Student: How does a binder hold a site where greasy side chains lie among charged, polar loops? The target is the bacteriophage T5 Orf172 DNA-binding domain-containing protein from Trichomonas vaginalis.

Target: MISVAFHGTRAYLIDKSLIPIVLLWIDPVVGYNFITYGSFDTERCSEGLLYIVQKPKDFNTKRYKIGRTYNITQRYDSTVNRVKVVFVNDMRAAETELLEVFEKMYGAPTKGKETFEVDEIDSAIKLFDEVAEKYM

Starting 91-residue minibinder: QNMAGYQITAEGFKKAMLEGAKFVYEQYKKMKNVKITKEELIEKVKKSPEYKEILKEAEKIEEEEDDEDERFNNYIELFLVFVALVSSILQ

The two are predicted to dock like this:
Amino acid sequence: MISVAFHGTRAYLIDKSLIPIVLLWIDPVVGYNFITYGSFDTERCSEGLLYIVQKPKDFNTKRYKIGRTYNITQRYDSTVNRVKVVFVNDMRAAETELLEVFEKMYGAPTKGKETFEVDEIDSAIKLFDEVAEKYM
Amino acid sequence: QNMAGYQITAEGFKKAMLEGAKFVYEQYKKMKNVKITKEELIEKVKKSPEYKEILKEAEKIEEEEDDEDERFNNYIELFLVFVALVSSILQ
Repeated sequence: MISVAFHGTRAYLIDKSLIPIVLLWIDPVVGYNFITYGSFDTERCSEGLLYIVQKPKDFNTKRYKIGRTYNITQRYDSTVNRVKVVFVNDMRAAETELLEVFEKMYGAPTKGKETFEVDEIDSAIKLFDEVAEKYM
Repeated sequence: QNMAGYQITAEGFKKAMLEGAKFVYEQYKKMKNVKITKEELIEKVKKSPEYKEILKEAEKIEEEEDDEDERFNNYIELFLVFVALVSSILQ
């Protein structure tokens, strides 16, 4: 039995034999890593997608979110405006540089860590493409 | 990353939880006497204050956690909390 706690609330017990079964069910890679290494934290490949999106709550504003993902349709449903999405071979390095460049150009993130107030989206796309090109 | 084929979002996680509860039910039924139906389990889950807190945490993760790997790992940890809730109802 393994104890799981949530928000300092009452701990619940899970049968140890159930844990690998449910982890394999939710993600085979997570389940394999747990069975093999005793941890479900995974390191993924460096390749992925770099993006600019705008969530519906920000439509008709100057707020845009940048980020990285392995799968844009898994990350965001069809209600999200996918302003730009490109494939890069090192998305962590690409995102790190992109955040630095956007903060330098547009100032500190306005919401969370990755949302910026952008005066002209076409110039932001150009800046994005310049950064992304370095990691293609 | 394949959260049972659902999106790595709060809405996708909610769907994964409800399907996961049905999956856990079937595993329990193979190994133990289960006194409630699958439908009764889902009703009990949806009424529980713990389930509502889990949904609220899932929305917080989506909004606040920008690193995709960390967000996914947080959802996996939260899913285990949910499995524990389901297990407590089935015991």

Tutor: It has to cover nonpolar surface while accommodating charges and hydrogen-bonding groups. All structures and outcomes here are computed, with no experimental confirmation. Each round mutates the best binder so far, the parent sequence.

Student: Binder Glu50 grazes target Tyr12, Arg71 sits near target Arg75, and Phe72 rests on target Asp27 and Val30. Does Glu50→Asn + Arg71→Phe + Phe72→Leu tend to improve or spoil binding?

Tutor: It improves predicted binding and becomes the parent sequence. Asn50 hydrogen-bonds to target Arg10 and Tyr12, Phe71 lies against Arg75, and Leu72 meets target Thr42. Relieving charge repulsion may help, though this round cannot apportion credit.

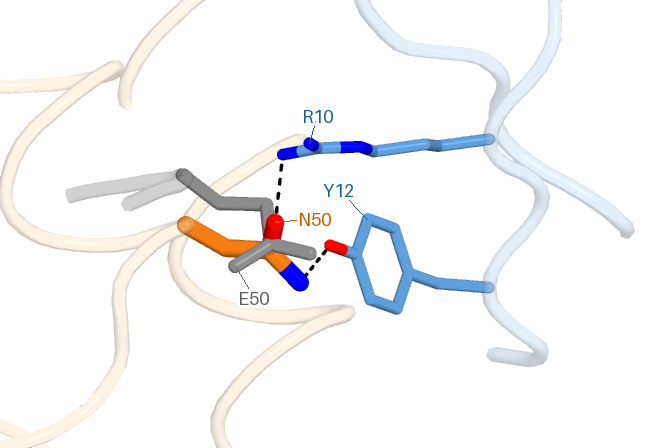
Glu50→Asn beside Arg10 and Tyr12, with the old side chain gray, the new one orange and target residues blue. These views use one predicted model apiece and draw its polar contacts as dashes; the description keeps to bonds found in a majority of the models.

Student: Loop residue Gln7 bonds to target Thr73's backbone and touches Asp77; Phe79, in helix 4, covers target Val22, Trp25 and Ile26. Would Gln7→Leu + Phe79→Leu bind less well?

Tutor: Yes, the model expects so. Leu7 only brushes Ile26, and Leu79 keeps just Ile26. Either the lost hydrogen bond or reduced hydrophobic coverage could be responsible.

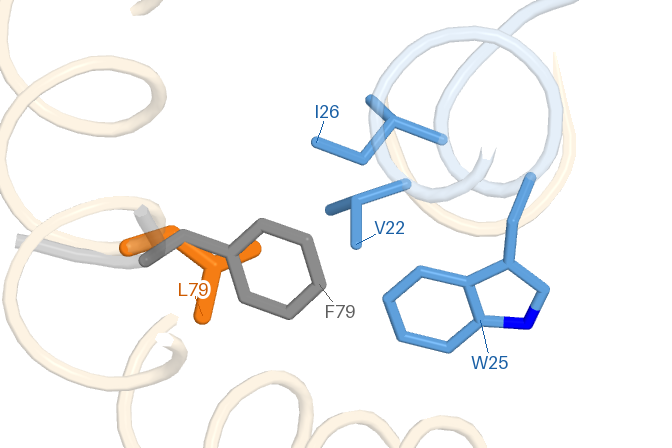
Phe79→Leu near target Val22, Trp25 and Ile26.

Student: Does Phe79→Arg + Gln91→Tyr weaken the interaction? Phe79 covers that same patch, and terminal Gln91 skims target Met1 and Leu13.

Tutor: Yes, the predicted interaction weakens. Arg79 bonds to Ile26's backbone but leaves Val22 and Trp25, while Tyr91 finds no stable partner. A charge probably suits this greasy patch poorly.

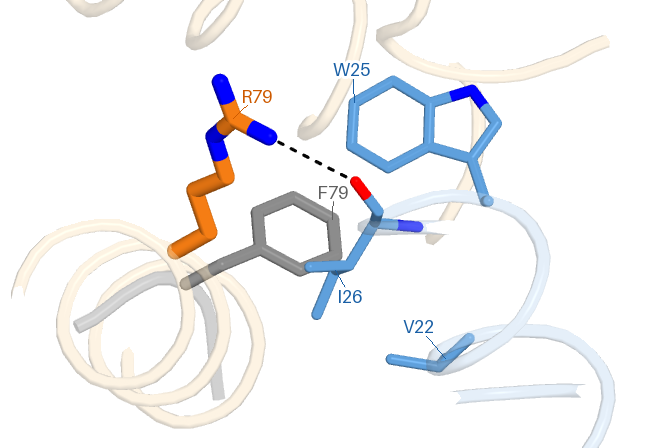
Phe79→Arg near target Val22, Trp25 and Ile26.

Student: Asn73, in helix 4, hardly reaches target Phe40 and Thr42. Would Asn73→Arg be a gain or a loss?

Tutor: A predicted gain, and it joins the parent sequence. Arg73 lies against Phe40, perhaps because its longer side chain can reach the ring. Binder Asp66 also gains hydrogen bonds to target Arg75 and Lys113.

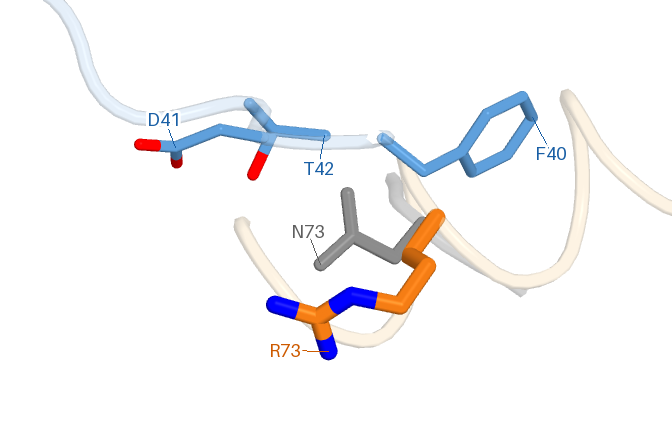
Asn73→Arg near target Phe40, Asp41 and Thr42.

Student: In helix 3, Asn50 now only grazes target Tyr12, while Glu53 touches target Phe6 and pairs with Arg10. Is Asn50→Glu + Glu53→His enhancing, neutral or detrimental?

Tutor: Neutral in the prediction, so the parent sequence stays. Glu50 takes over the Arg10 salt bridge and bonds to Tyr12, while His53 just brushes target His7. The changes may offset each other.

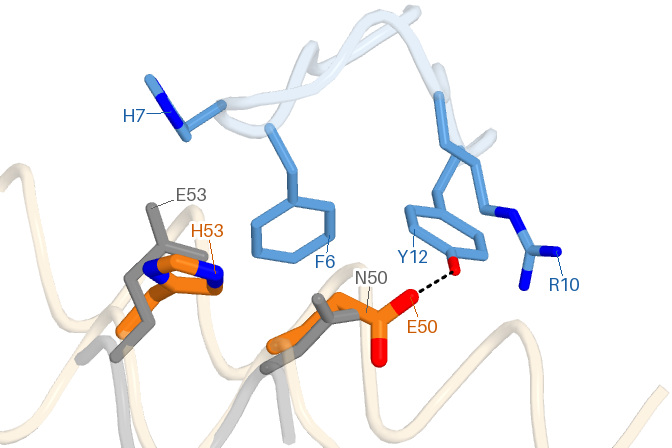
Asn50→Glu + Glu53→His near target Phe6, His7, Arg10 and Tyr12.

Student: Loop residue Thr9 has only glancing contact with target Arg75. Does Thr9→Ser help or hurt?

Tutor: It hurts predicted binding badly. Ser9 has no lasting contact, and binder Asn2 and Asp66 lose hydrogen bonds. Thr9's own contact can't explain so much; its branching may steady the loop.

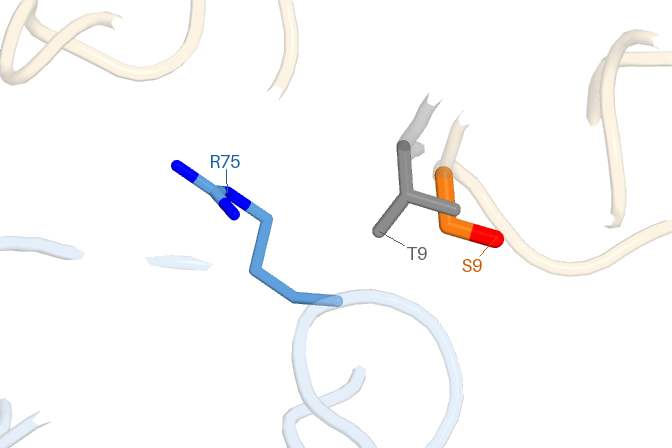
Thr9→Ser near target Arg75.

Student: Phe71 rests on target Arg75, and Leu72 on target Thr42. Would Phe71→Arg + Leu72→Tyr bind less well than the parent sequence?

Tutor: Yes, far less well in the model. Tyr72 keeps Thr42 and bonds to target Asp27, but Arg71 puts positive charge beside Arg75, and binder Asn2 loses target Asp27 and Gln74. Repulsion and displacement are both plausible.

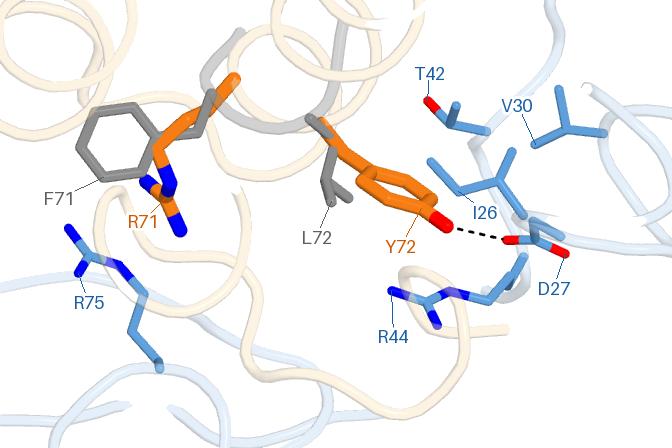
Phe71→Arg + Leu72→Tyr near target Asp27, Thr42 and Arg75.

Student: Loop residue Ile8 leans on target Gln74, and their backbones hydrogen-bond. Does Ile8→Asn + Leu72→Tyr, again replacing the leucine on Thr42, weaken the interaction?

Tutor: Yes, it is predicted to. Asn8 keeps the Gln74 contacts and Tyr72 bonds to Asp27, yet Asn2 again loses its partners. Tyrosine might crowd it out, but neither mutation is isolated.

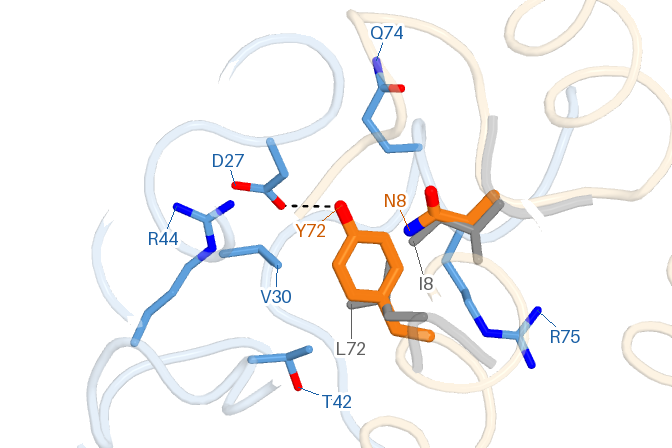
Ile8→Asn + Leu72→Tyr near target Asp27, Thr42 and Gln74.

Student: Is Ile8→His alone, at that Gln74 contact, a gain or a loss?

Tutor: A large predicted loss. His8 retains the backbone bond and packing, but Asn2 lets go of Asp27 and Gln74 even without Tyr72. Isoleucine's shape may help position the whole N-terminal loop.

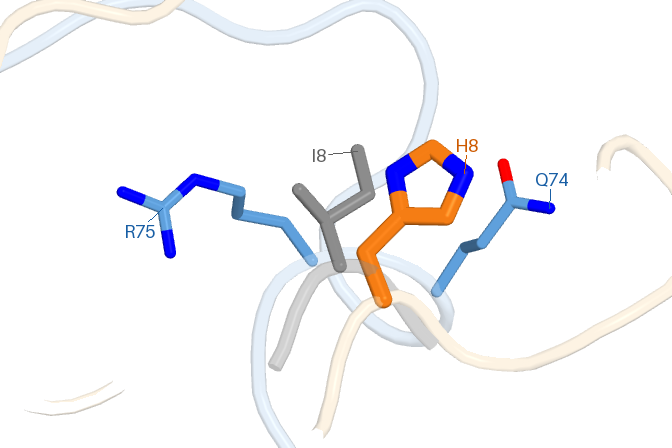
Ile8→His near target Gln74 and Arg75.

Student: How would you classify Phe71→Arg alone, replacing the ring against target Arg75?

Tutor: Strongly detrimental to predicted affinity. Arg71 still touches Arg75, but like charges meet, and binder Asp66 loses hydrogen bonds to target Arg75, Lys113 and Glu114. Repulsion likely unsettles that neighboring loop.

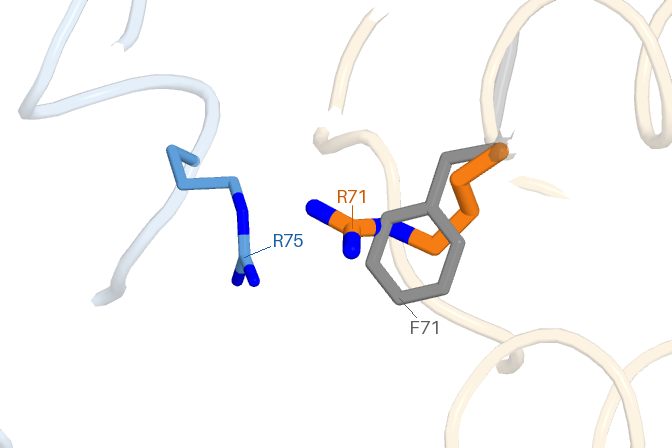
Phe71→Arg beside target Arg75.

Student: Does Ile8→Thr + Phe71→Arg, changing the residues on target Gln74 and Arg75, improve or spoil binding?

Tutor: It spoils predicted binding severely. The model cannot place the binder reliably, so there are no contacts to interpret. Arg71 is damaging alone, leaving threonine's share unknown.

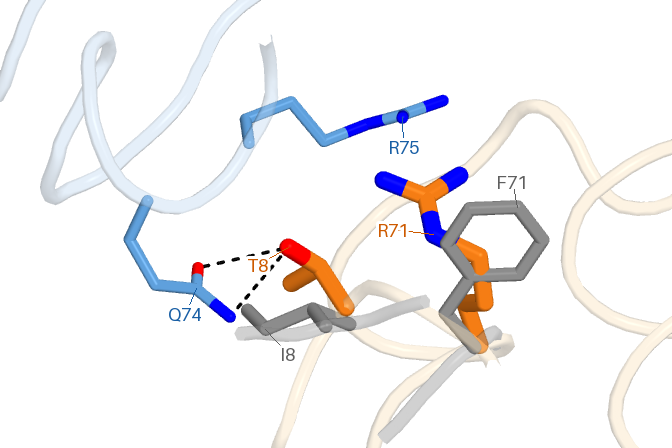
Ile8→Thr + Phe71→Arg near target Gln74 and Arg75.

Student: Phe71 lies on target Arg75, and Ala84, further along helix 4, on target Tyr12. Would Phe71→Leu + Ala84→Ser bind less well?

Tutor: No, it is predicted to bind better, and both mutations enter the parent sequence. Leu71 and Ser84 keep those partners, while binder Glu53 and Ile54 leave target Phe6, and Glu53 leaves Arg10. The contacts don't explain the gain, but position 71 apparently needs no aromatic ring.

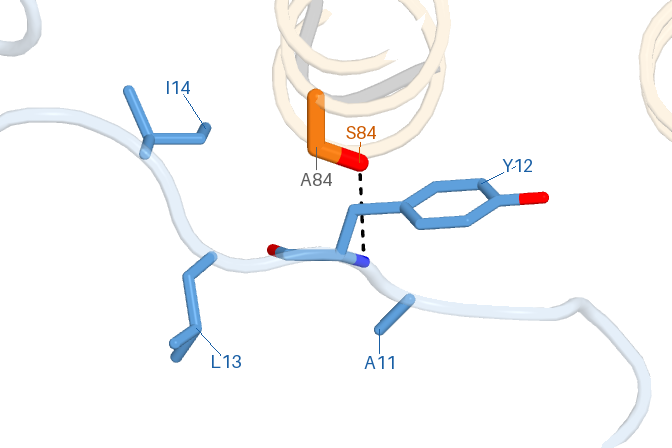
Ala84→Ser near target Tyr12, Leu13 and Ile14.

Student: Binder Tyr6's backbone bonds to target Gln74. Asp66 bonds to target Lys65, Arg75 and Lys113; Glu68 bonds to target Thr69 and Tyr70 and pairs with Arg75. Does Tyr6→Leu + Asp66→Gly + Glu68→Leu weaken the interaction?

Tutor: Yes, drastically in the prediction, and no trustworthy arrangement emerges. Stripping these acids probably dismantles a polar network, though Tyr6 may matter too.

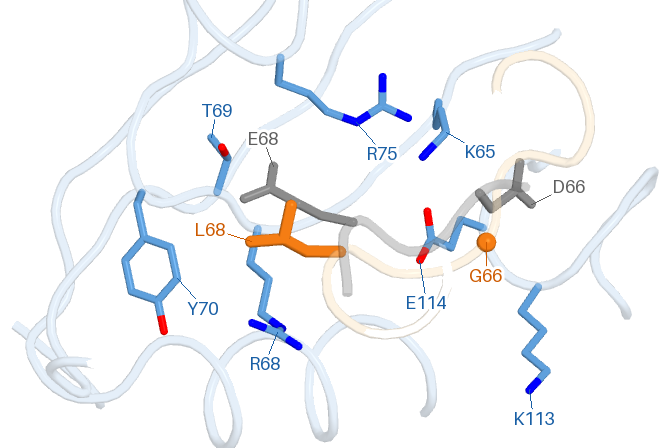
Asp66→Gly + Glu68→Leu near target Lys65, Thr69, Tyr70, Arg75 and Lys113.

Student: Leu71 sits against target Arg75. Would Leu71→Ala be a gain or a loss?

Tutor: A predicted loss. Ala71 makes no steady contact. It seems too short, so merely lacking positive charge is not enough here.

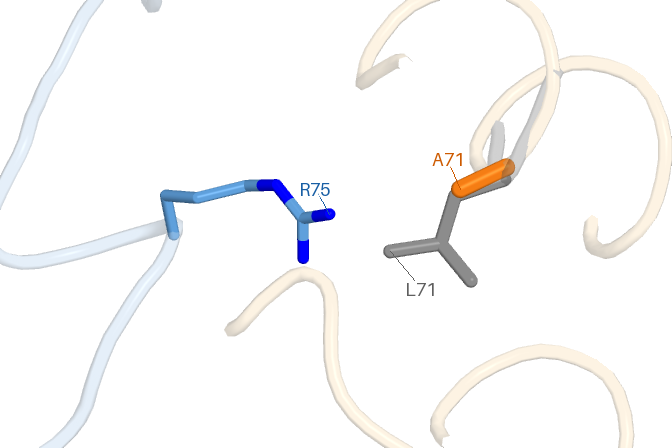
Leu71→Ala beside target Arg75.

Student: Loop residue Glu65 skims target Arg75, while Glu68 holds target Thr69, Tyr70 and Arg75. Is Glu65→Tyr + Glu68→Tyr enhancing, neutral or detrimental?

Tutor: Highly detrimental, as modelled. Tyr65 has no stable partner, and Tyr68 only grazes target Arg44, Arg68, Thr69 and Tyr70. Losing Glu68's salt bridge and hydrogen bonds is the likelier cause, though it isn't isolated.

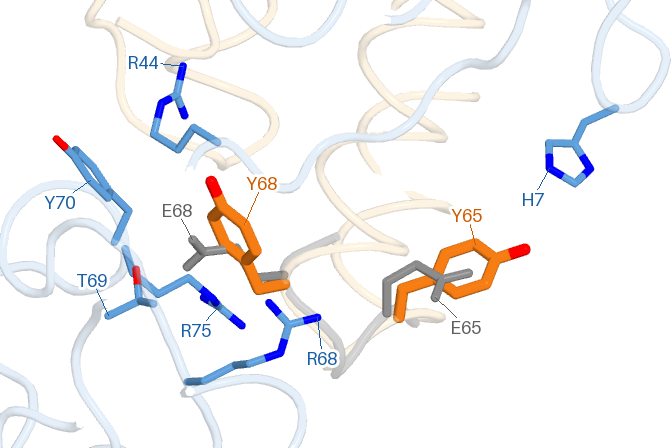
Glu65→Tyr + Glu68→Tyr near target Arg68, Thr69, Tyr70 and Arg75.

Student: Glu19, in helix 1, touches target Trp25, Glu64 has no steady partner, and Phe79 covers target Trp25 and Ile26. Does Glu19→Asp + Glu64→Leu + Phe79→Tyr improve or spoil binding?

Tutor: It spoils predicted binding. Asp19 keeps Trp25, Leu64 stays unengaged, and Tyr79 keeps both partners and adds Val22, while Asn2 loses target Asp27. These contacts give no clear cause, though a hydroxyl may be awkward in that nonpolar patch.

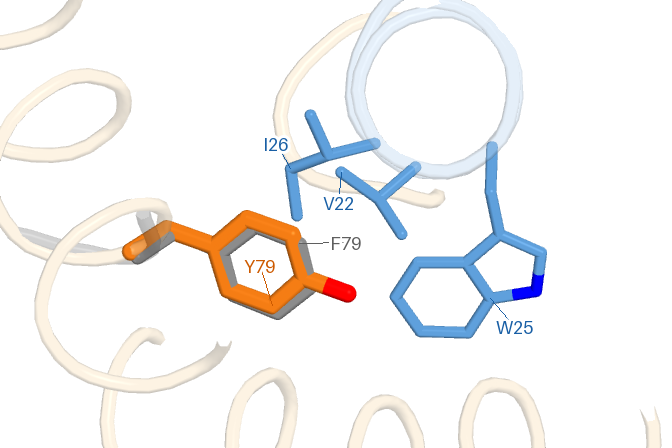
Phe79→Tyr near target Val22, Trp25 and Ile26.

Student: Which design is best overall?

Tutor: The parent sequence from round 12, carrying Glu50→Asn + Arg71→Leu + Phe72→Leu + Asn73→Arg + Ala84→Ser. Its interface is confidently modelled, and its predicted binding is far better than the starting design's.

Final binder: QNMAGYQITAEGFKKAMLEGAKFVYEQYKKMKNVKITKEELIEKVKKSPNYKEILKEAEKIEEEEDDEDELLRNYIELFLVFVSLVSSILQ

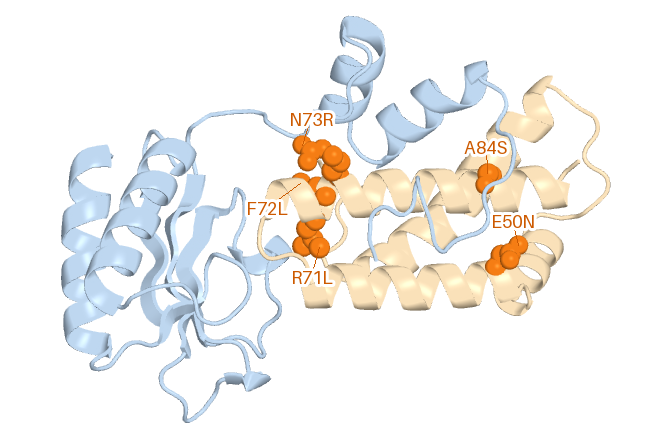
The final complex, with the target pale blue, the binder pale orange and side chains that differ from the start as orange spheres.

Student: So what does this target want from a binder?

Tutor: The predictions favor nonpolar side chains over its greasy surface: binder Phe23 and Phe79 around target Trp25, Leu80 on Leu23 and Phe40, and Val83 on Ile14 and Val22. Every replacement of Phe79 fares worse, though always alongside other mutations.

They also favor acids facing the basic loops and strands, with binder Asp67 and Asp69 paired to target Arg68, Glu68 paired to Arg75, and Asp66 hydrogen-bonding nearby. Position 71 does best with a sizeable uncharged residue such as leucine or phenylalanine. Arginine is preferred to asparagine at 73, although its Phe40 contact does not persist in the final model.

The binder's N-terminal loop bonds to target Ile26 and Gln74, largely through its backbone, and does best with Ile8 and Thr9 intact. The predictions argue against arginine or alanine at 71, histidine at 8, serine at 9 and, less certainly, tyrosine at 72 or removing the acid at 68.